# An antibody against a Bacillaceae cytosolic protein

A phenylalanine in a loop just past a glutamate-rich helix marks this site on the target, a cytosolic protein from Bacillaceae. The binder is an antibody Fv. All structures and effects on binding here are a prediction model's presumably sensible guesses, not measurements.

Target: MKTIYDVRQLLKKYGTYIYTGNRLGDLELMEMEIEELQQYGFIQKEDYISAKLLLRKETAIIRDQQKREGKNK

Starting design: VH: QVQLVQSGAEVKKPGSSVKVSCKASGGTSNKYSISWVRQAPGQGLEYLGYIVSINGNTNYNEKFKGRVTITADKSTSTAYMELSSLRSEDTAVYYCARVERKSVSVSEVKMVWGQGTMVTVSS VL: DVVMTQSPLSLPVTLGQPASISCRSSQSLLTDSGNNLLNWFQQRPGQSPRRLIYKGSNRDSGVPDRFSGSGSGTDFTLKISRVEAEDVGVYYCMQQYEGRWTFGQGTKLEIK

Predicted structure:
Amino acid sequence: MKTIYDVRQLLKKYGTYIYTGNRLGDLELMEMEIEELQQYGFIQKEDYISAKLLLRKETAIIRDQQKREGKNK
Amino acid sequence: QVQLVQSGAEVKKPGSSVKVSCKASGGTSNKYSISWVRQAPGQGLEYLGYIVSINGNTNYNEKFKGRVTITADKSTSTAYMELSSLRSEDTAVYYCARVERKSVSVSEVKMVWGQGTMVTVSS
Amino acid sequence: DVVMTQSPLSLPVTLGQPASISCRSSQSLLTDSGNNLLNWFQQRPGQSPRRLIYKGSNRDSGVPDRFSGSGSGTDFTLKISRVEAEDVGVYYCMQQYEGRWTFGQGTKLEIK
């Protein structure tokens, strides 16, 4: 698992579609969903850890970009 | 609504094996897991393991390592739990429980239990 | 291994009075997303278990509002605001971590 696209494909396999138009909000909901899938045993720990790291990395990138553009939050 | 019907009661001798079935009816989701739990007479609940429907992934309680096998047959919507090398302390009611996810929401997970299967191990 | 400890193990209660059951985990059940991986179950005499509470405080579908769950991390509580005759049974807390289930010992609720 290497990209946010891969995380979206994993979620889609389990019937989850998160496209709200708010990228930070979508990433947060994706992390909550990945956690729930692992919590109930639908995905293995390795996939959960990989997806979580990708989601957090992307979140950090977007938040840093927003700070540089002068946007609050 | 999903209903789980388990196979009937069994009497087994020590050293043999038992295979309990758990058949689902009324379910439309293919995104579920089946967990197995047992309860010895007068005792609490004890987890055995689970299987995931869509990929066949299993997890087992280490206490039962090597003695429990959980399988599923998608064509009949039936899961199975097999316990080998039976001992008298394996006398219990064995339950299956189905955890089903809705395709649209992360906030609601349905859980349904089978009626239980009494397994008696005696010489 | 996660150990789940319930208290009390036996709980005689007068009809109409509140009841409180404690559950303690040997490890924190709070996830990075702020969810507590703690469930409460009811088992009436001769019946299969029934989930009452999931994620520490959310009532399952069809569960009366006199049941409530609270707590976080390692300490959790199930409360019944007014005990009814149908509430007789054994109550279990259960952690659900990495897909594995660990039950507490059970608390037997009886009407005195």

Numbering is sequential along each chain. Binder residues are marked heavy or light, and all others are the target's. Each trial alters the parent sequence, the best design so far.

## The acidic helix and its flanks

Problem: Light S33 hydrogen-bonds to target E35, light G99 pairs backbones with Q39, and heavy S103 rests on G15. Are light S33N, light G99S and heavy S103Q together affinity-enhancing, affinity-reducing or affinity-neutral?

Solution: Affinity-reducing, by prediction. No reliable pose emerges, so contacts cannot explain the loss.

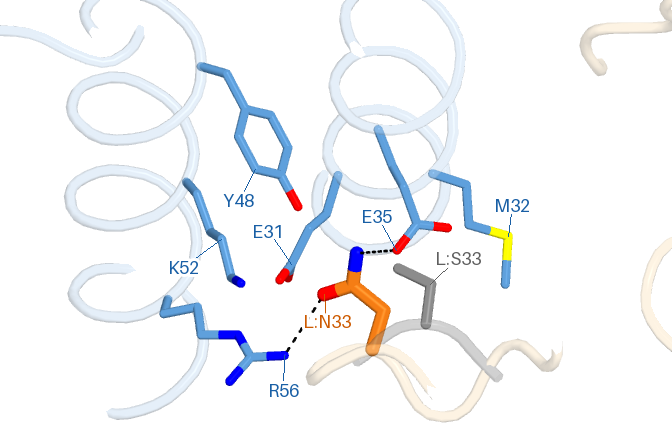
Light S33N near target E31, M32 and E35, with the old side chain gray, the new one orange and target residues blue. These views use one predicted model apiece and draw its polar contacts as dashes; only those that persist from model to model count as bonds in the text.

Problem: Heavy R101 forms salt bridges with target E33 and E36 and touches L37 and F42. Heavy N55 bonds to the F42 backbone, and light Q96 meets Y40. What is the predicted effect of heavy N55F, heavy R101F and light Q96V on binding?

Solution: Negative. The pose is uncertain, but removing a positive charge beside two glutamates plausibly contributes.

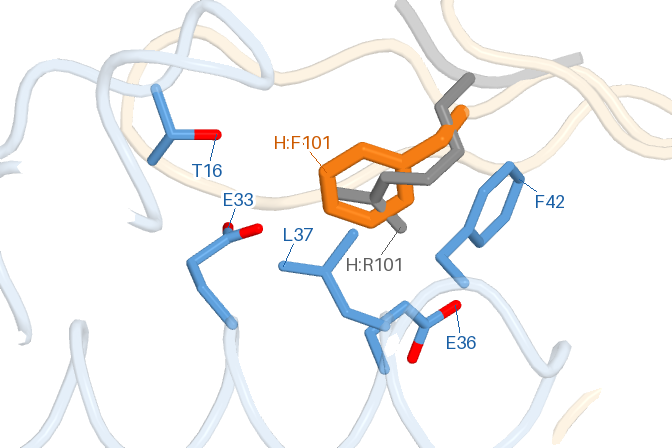
Heavy R101F among target E33, E36, L37 and F42.

Problem: Heavy S103 touches target G15, and light K55 forms a salt bridge with E36. Which way does modelled affinity move with heavy S103H and light K55F?

Solution: Downward. The antibody cannot be placed reliably, though phenylalanine's inability to form that salt bridge may matter.

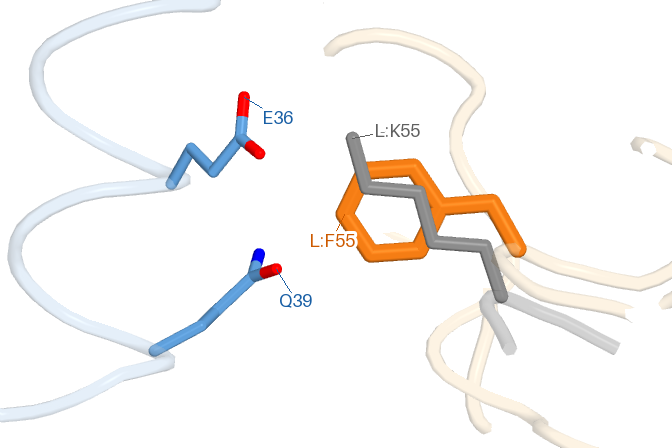
Light K55F beside target E36 and Q39.

Problem: Light T31 and light S33 hydrogen-bond to target E35, while light Q96 lies against Y40. Frankly, are light T31S, light S33Y and light Q96N bad news?

Solution: Yes, predicted binding suffers. Without a dependable structure, the cause stays open.

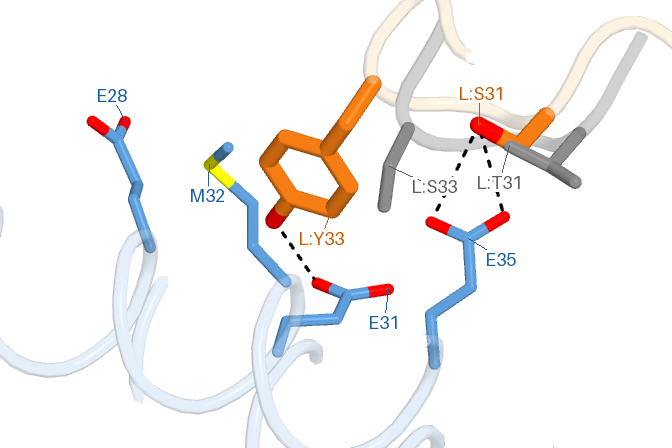
Light S33Y and light T31S near target E31, M32 and E35.

Problem: Heavy Y50 rests on target G41, light D32 pairs with the charges of K52 and R56, and light Q96 touches Y40. Do heavy Y50L, light D32Y and light Q96H make a better binder than the parent sequence?

Solution: No, they are predicted to be on par, and the parent sequence stays. Heavy L50 and light Y32 only graze the target, while light H96 contacts Y40 and bonds to the Q39 backbone. That bond may help offset the lost salt bridges.

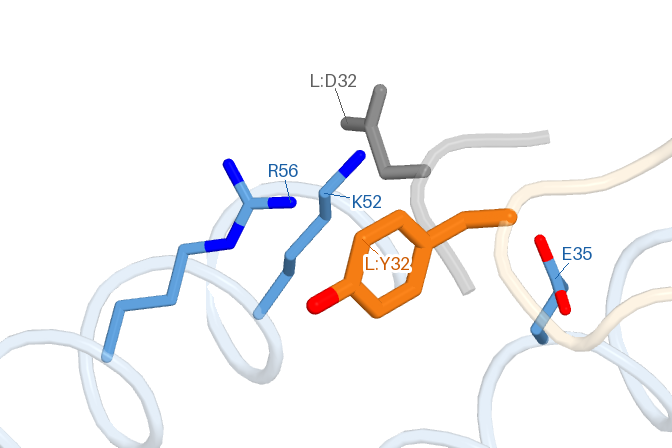
Light D32Y near target E35, K52 and R56.

## Around target Y14 and F42

Problem: Heavy Y32 skims target F42, and heavy Y50 sits on G41. Do heavy Y32L and heavy Y50F enhance affinity, reduce it or leave it alone?

Solution: They enhance predicted affinity and are carried forward. Both positions keep their contacts, while heavy N30 reaches target K13 and Y14, and heavy K31 bonds to T16. Some CDR-H3 packing is lost, so the benefit is unclear in origin and perhaps indirect.

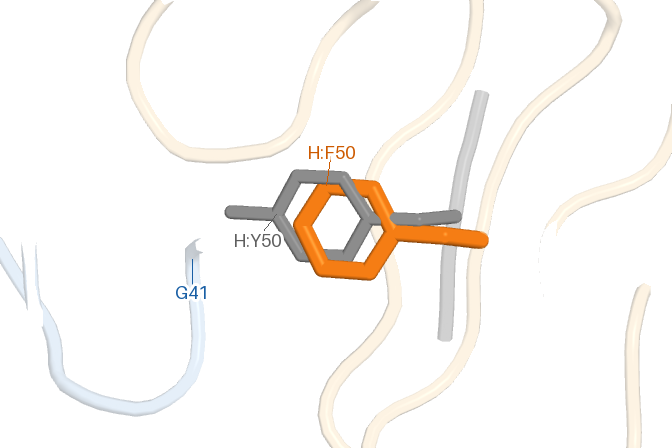
Heavy Y50F beside target G41.

Problem: Heavy S33 brushes target F42, heavy N57 brushes Q44, and heavy E108 has no lasting contact. How do heavy S33T, heavy N57R and heavy E108R affect computed binding?

Solution: Positively, and all three join the parent sequence. Heavy T33 settles against F42, heavy R57 grazes Y14 and F42, and heavy R108 still lacks a steady partner. Threonine's extra methyl may improve packing, and added positive charge may suit the acidic helix, but neither effect is isolated.

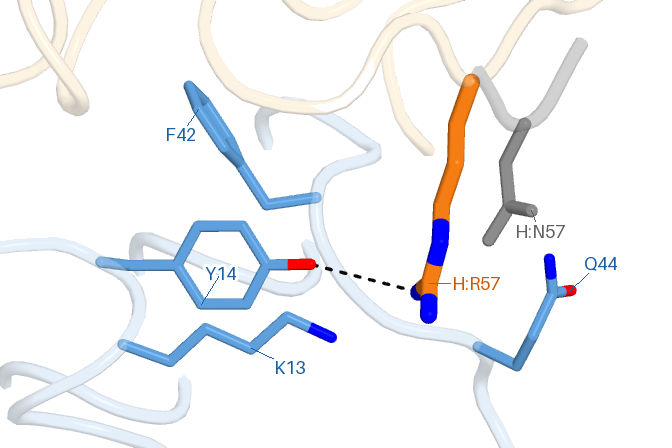
Heavy N57R near target Y14, F42 and Q44.

## The light-chain rim and CDR-H3

Problem: Heavy L32 skims target F42, and light S33 hydrogen-bonds to E35. Where does predicted affinity go with heavy L32Y and light S33L?

Solution: Upward, and both swaps are kept. The restored tyrosine still hardly meets F42, while light L33 lies across target E31, M32 and E35. Covering methionine and the glutamates' carbon stems probably outweighs the lost hydrogen bond, though the tyrosine may contribute.

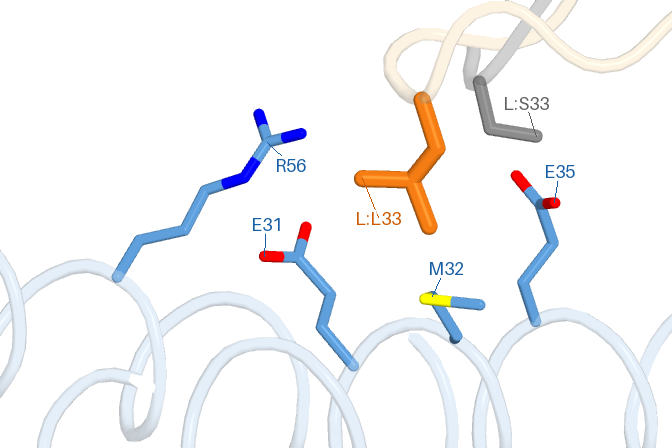
Light S33L beside target E31, M32 and E35.

Problem: Heavy F50 touches target G41, heavy V104 pairs backbones with Y17, and light Y97 hydrogen-bonds to Q38. Honestly, do heavy F50Y, heavy V104G and light Y97N spell trouble?

Solution: No, modelled binding rises, and all three are kept. Heavy Y50 adds a bond to the G41 backbone, and heavy G104 pairs with both G15 and Y17, perhaps because glycine bends more freely. Light N97 makes only faint contact, while light K55 regains its salt bridge with target E36.

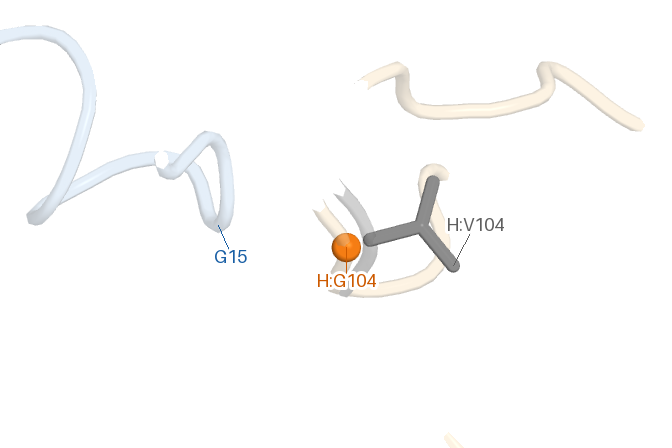
Heavy V104G beside target G15.

Problem: Heavy I54 leans on target Y14, and light L33 covers E31, M32 and E35. Does a version with heavy I54A and light L33P outdo the parent sequence?

Solution: No, it is predicted to be a poorer binder. Alanine scarcely reaches Y14, proline loses M32, and heavy Y50 drops its bond to G41. Thinner hydrophobic packing is a likely cause.

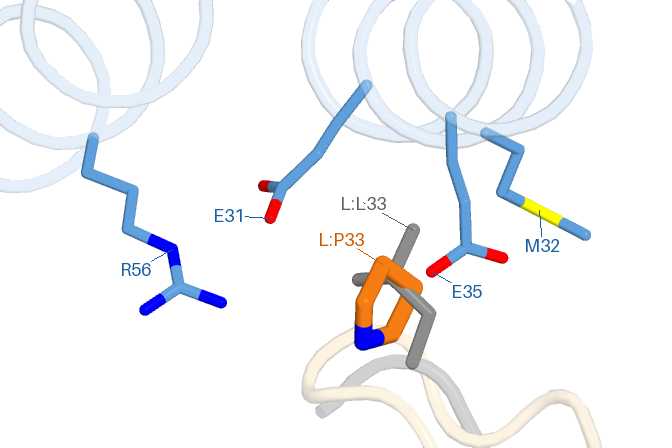
Light L33P near target E31, M32 and E35.

Problem: Heavy R101 bridges to target E33 and E36, bonds to T16 and the Y14 backbone, and touches L37 and F42. Light G99 pairs backbones with Q39. Are heavy R101T and light G99N enhancing, reducing or neutral for affinity?

Solution: Reducing, in the model. Heavy T101 retains only Y14 and F42, while light N99 keeps its backbone bond and adds contact with Y40. The missing salt bridges are the likeliest cost.

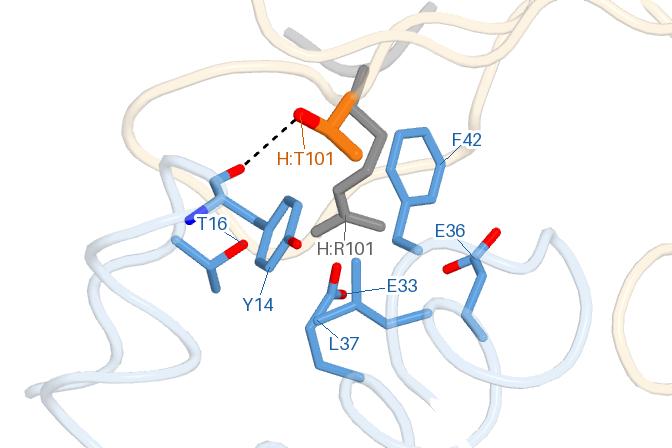
Heavy R101T among target Y14, E33, E36 and F42.

Problem: Heavy I54 touches target Y14, and heavy S107 hydrogen-bonds to E33 and E36. What is the expected effect of heavy I54V and heavy S107T?

Solution: Neutral, so neither is kept. Valine contacts K13 and Y14, and threonine keeps both bonds while touching T16. These conservative swaps seem to preserve the useful chemistry.

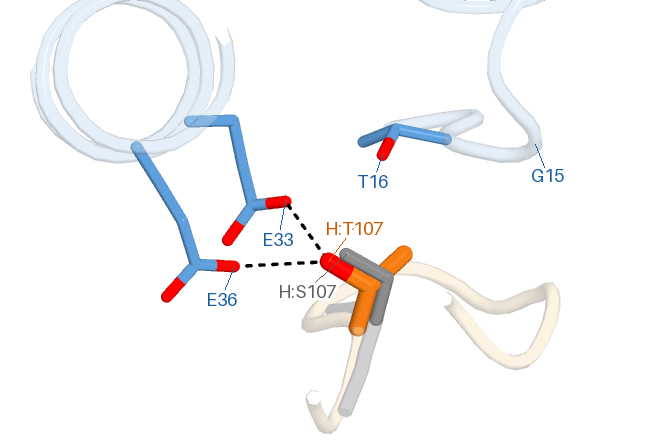
Heavy S107T near target T16, E33 and E36.

## The aromatic patch and the charged helices

Problem: Heavy Y32 grazes target F42, and heavy I54 rests on Y14. Which way do heavy Y32M and heavy I54W move computed affinity?

Solution: Sharply downward. Both new residues keep those contacts, but heavy K31 leaves Y14 and G15, and heavy Y50 loses its bond to G41. Tryptophan's bulk may displace its neighbours, though methionine could share the blame.

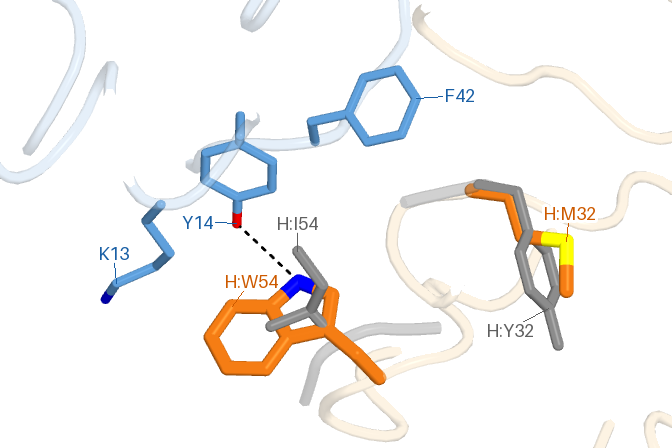
Heavy I54W and heavy Y32M near target K13, Y14 and F42.

Problem: Heavy R57 bonds to the backbone of target G41 and F42. Heavy R101 forms salt bridges with E33 and E36, as light D32 does with K52 and R56. Plainly, are heavy R57Q, heavy R101Y and light D32W bad news?

Solution: Yes, predicted binding suffers greatly. Heavy Q57 merely brushes Q44. Heavy Y101 still packs and bonds to T16 and E33, while light W32 lies on E31, K52 and R56 and bonds to Y48. These contacts apparently cannot replace the lost salt bridges and backbone bonds.

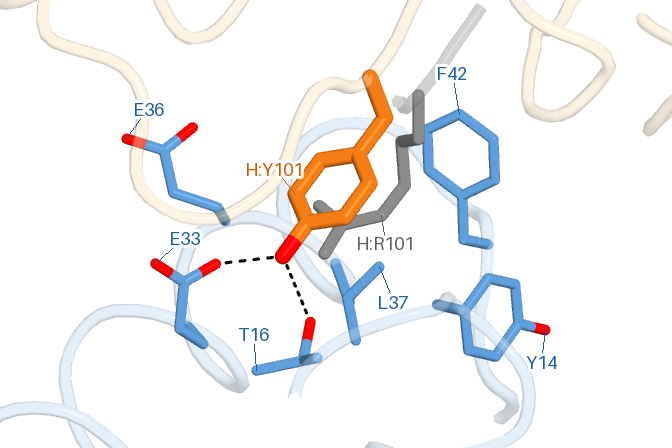
Heavy R101Y among target T16, E33, E36 and F42.

Problem: Light T31 hydrogen-bonds to target E35, and light D32 pairs with K52 and R56. Do light T31Y and light D32E give a better binder than the parent sequence?

Solution: No, a poorer one is predicted. Light Y31 trades the E35 bond for one to Q38. Light E32 keeps the salt bridges but approaches target E31, where like charges probably repel.

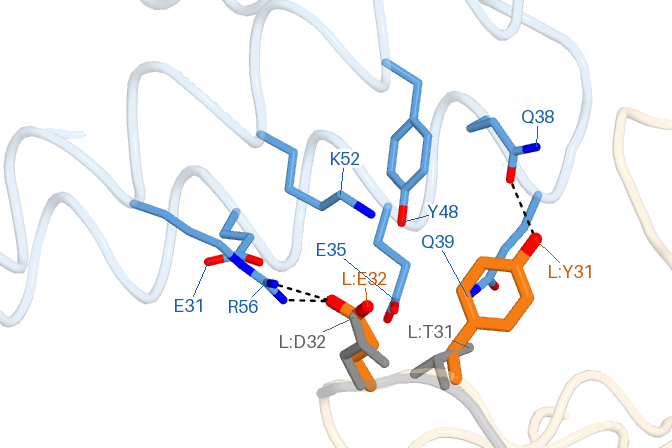
Light D32E and light T31Y near target E31, E35, Q38, K52 and R56.

## The whole interface

The best design is predicted to bind far better than the start. It carries heavy S33T, N57R, V104G and E108R, with light S33L and Y97N.

Final design: VH: QVQLVQSGAEVKKPGSSVKVSCKASGGTSNKYTISWVRQAPGQGLEYLGYIVSINGRTNYNEKFKGRVTITADKSTSTAYMELSSLRSEDTAVYYCARVERKSGSVSRVKMVWGQGTMVTVSS VL: DVVMTQSPLSLPVTLGQPASISCRSSQSLLTDLGNNLLNWFQQRPGQSPRRLIYKGSNRDSGVPDRFSGSGSGTDFTLKISRVEAEDVGVYYCMQQNEGRWTFGQGTKLEIK

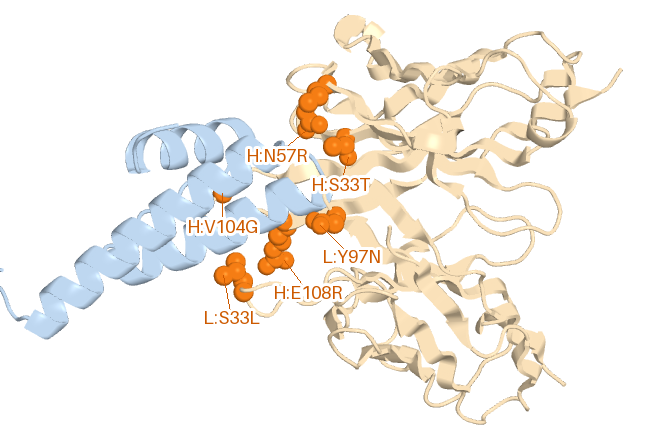
The final complex, with the target pale blue, the binder pale orange and side chains that differ from the start as orange spheres.

Because the swaps come in groups, each position's preference is an inference. The predictions favor arginine at heavy 101 and a small hydroxyl side chain at heavy 107, both facing target E33 and E36, supported by lysine at light 55. Around target G41 and F42, they favor threonine at heavy 33 for packing, with tyrosine at heavy 50 and arginine at heavy 57 bonding to the backbone. Glycine suits heavy 104, a medium branched side chain suits heavy 54, and leucine at light 33 covers target M32.

The predictions weigh against removing the charge at heavy 101, placing very small or very bulky residues at heavy 54, putting proline at light 33, and extending the acid at light 32 toward target E31.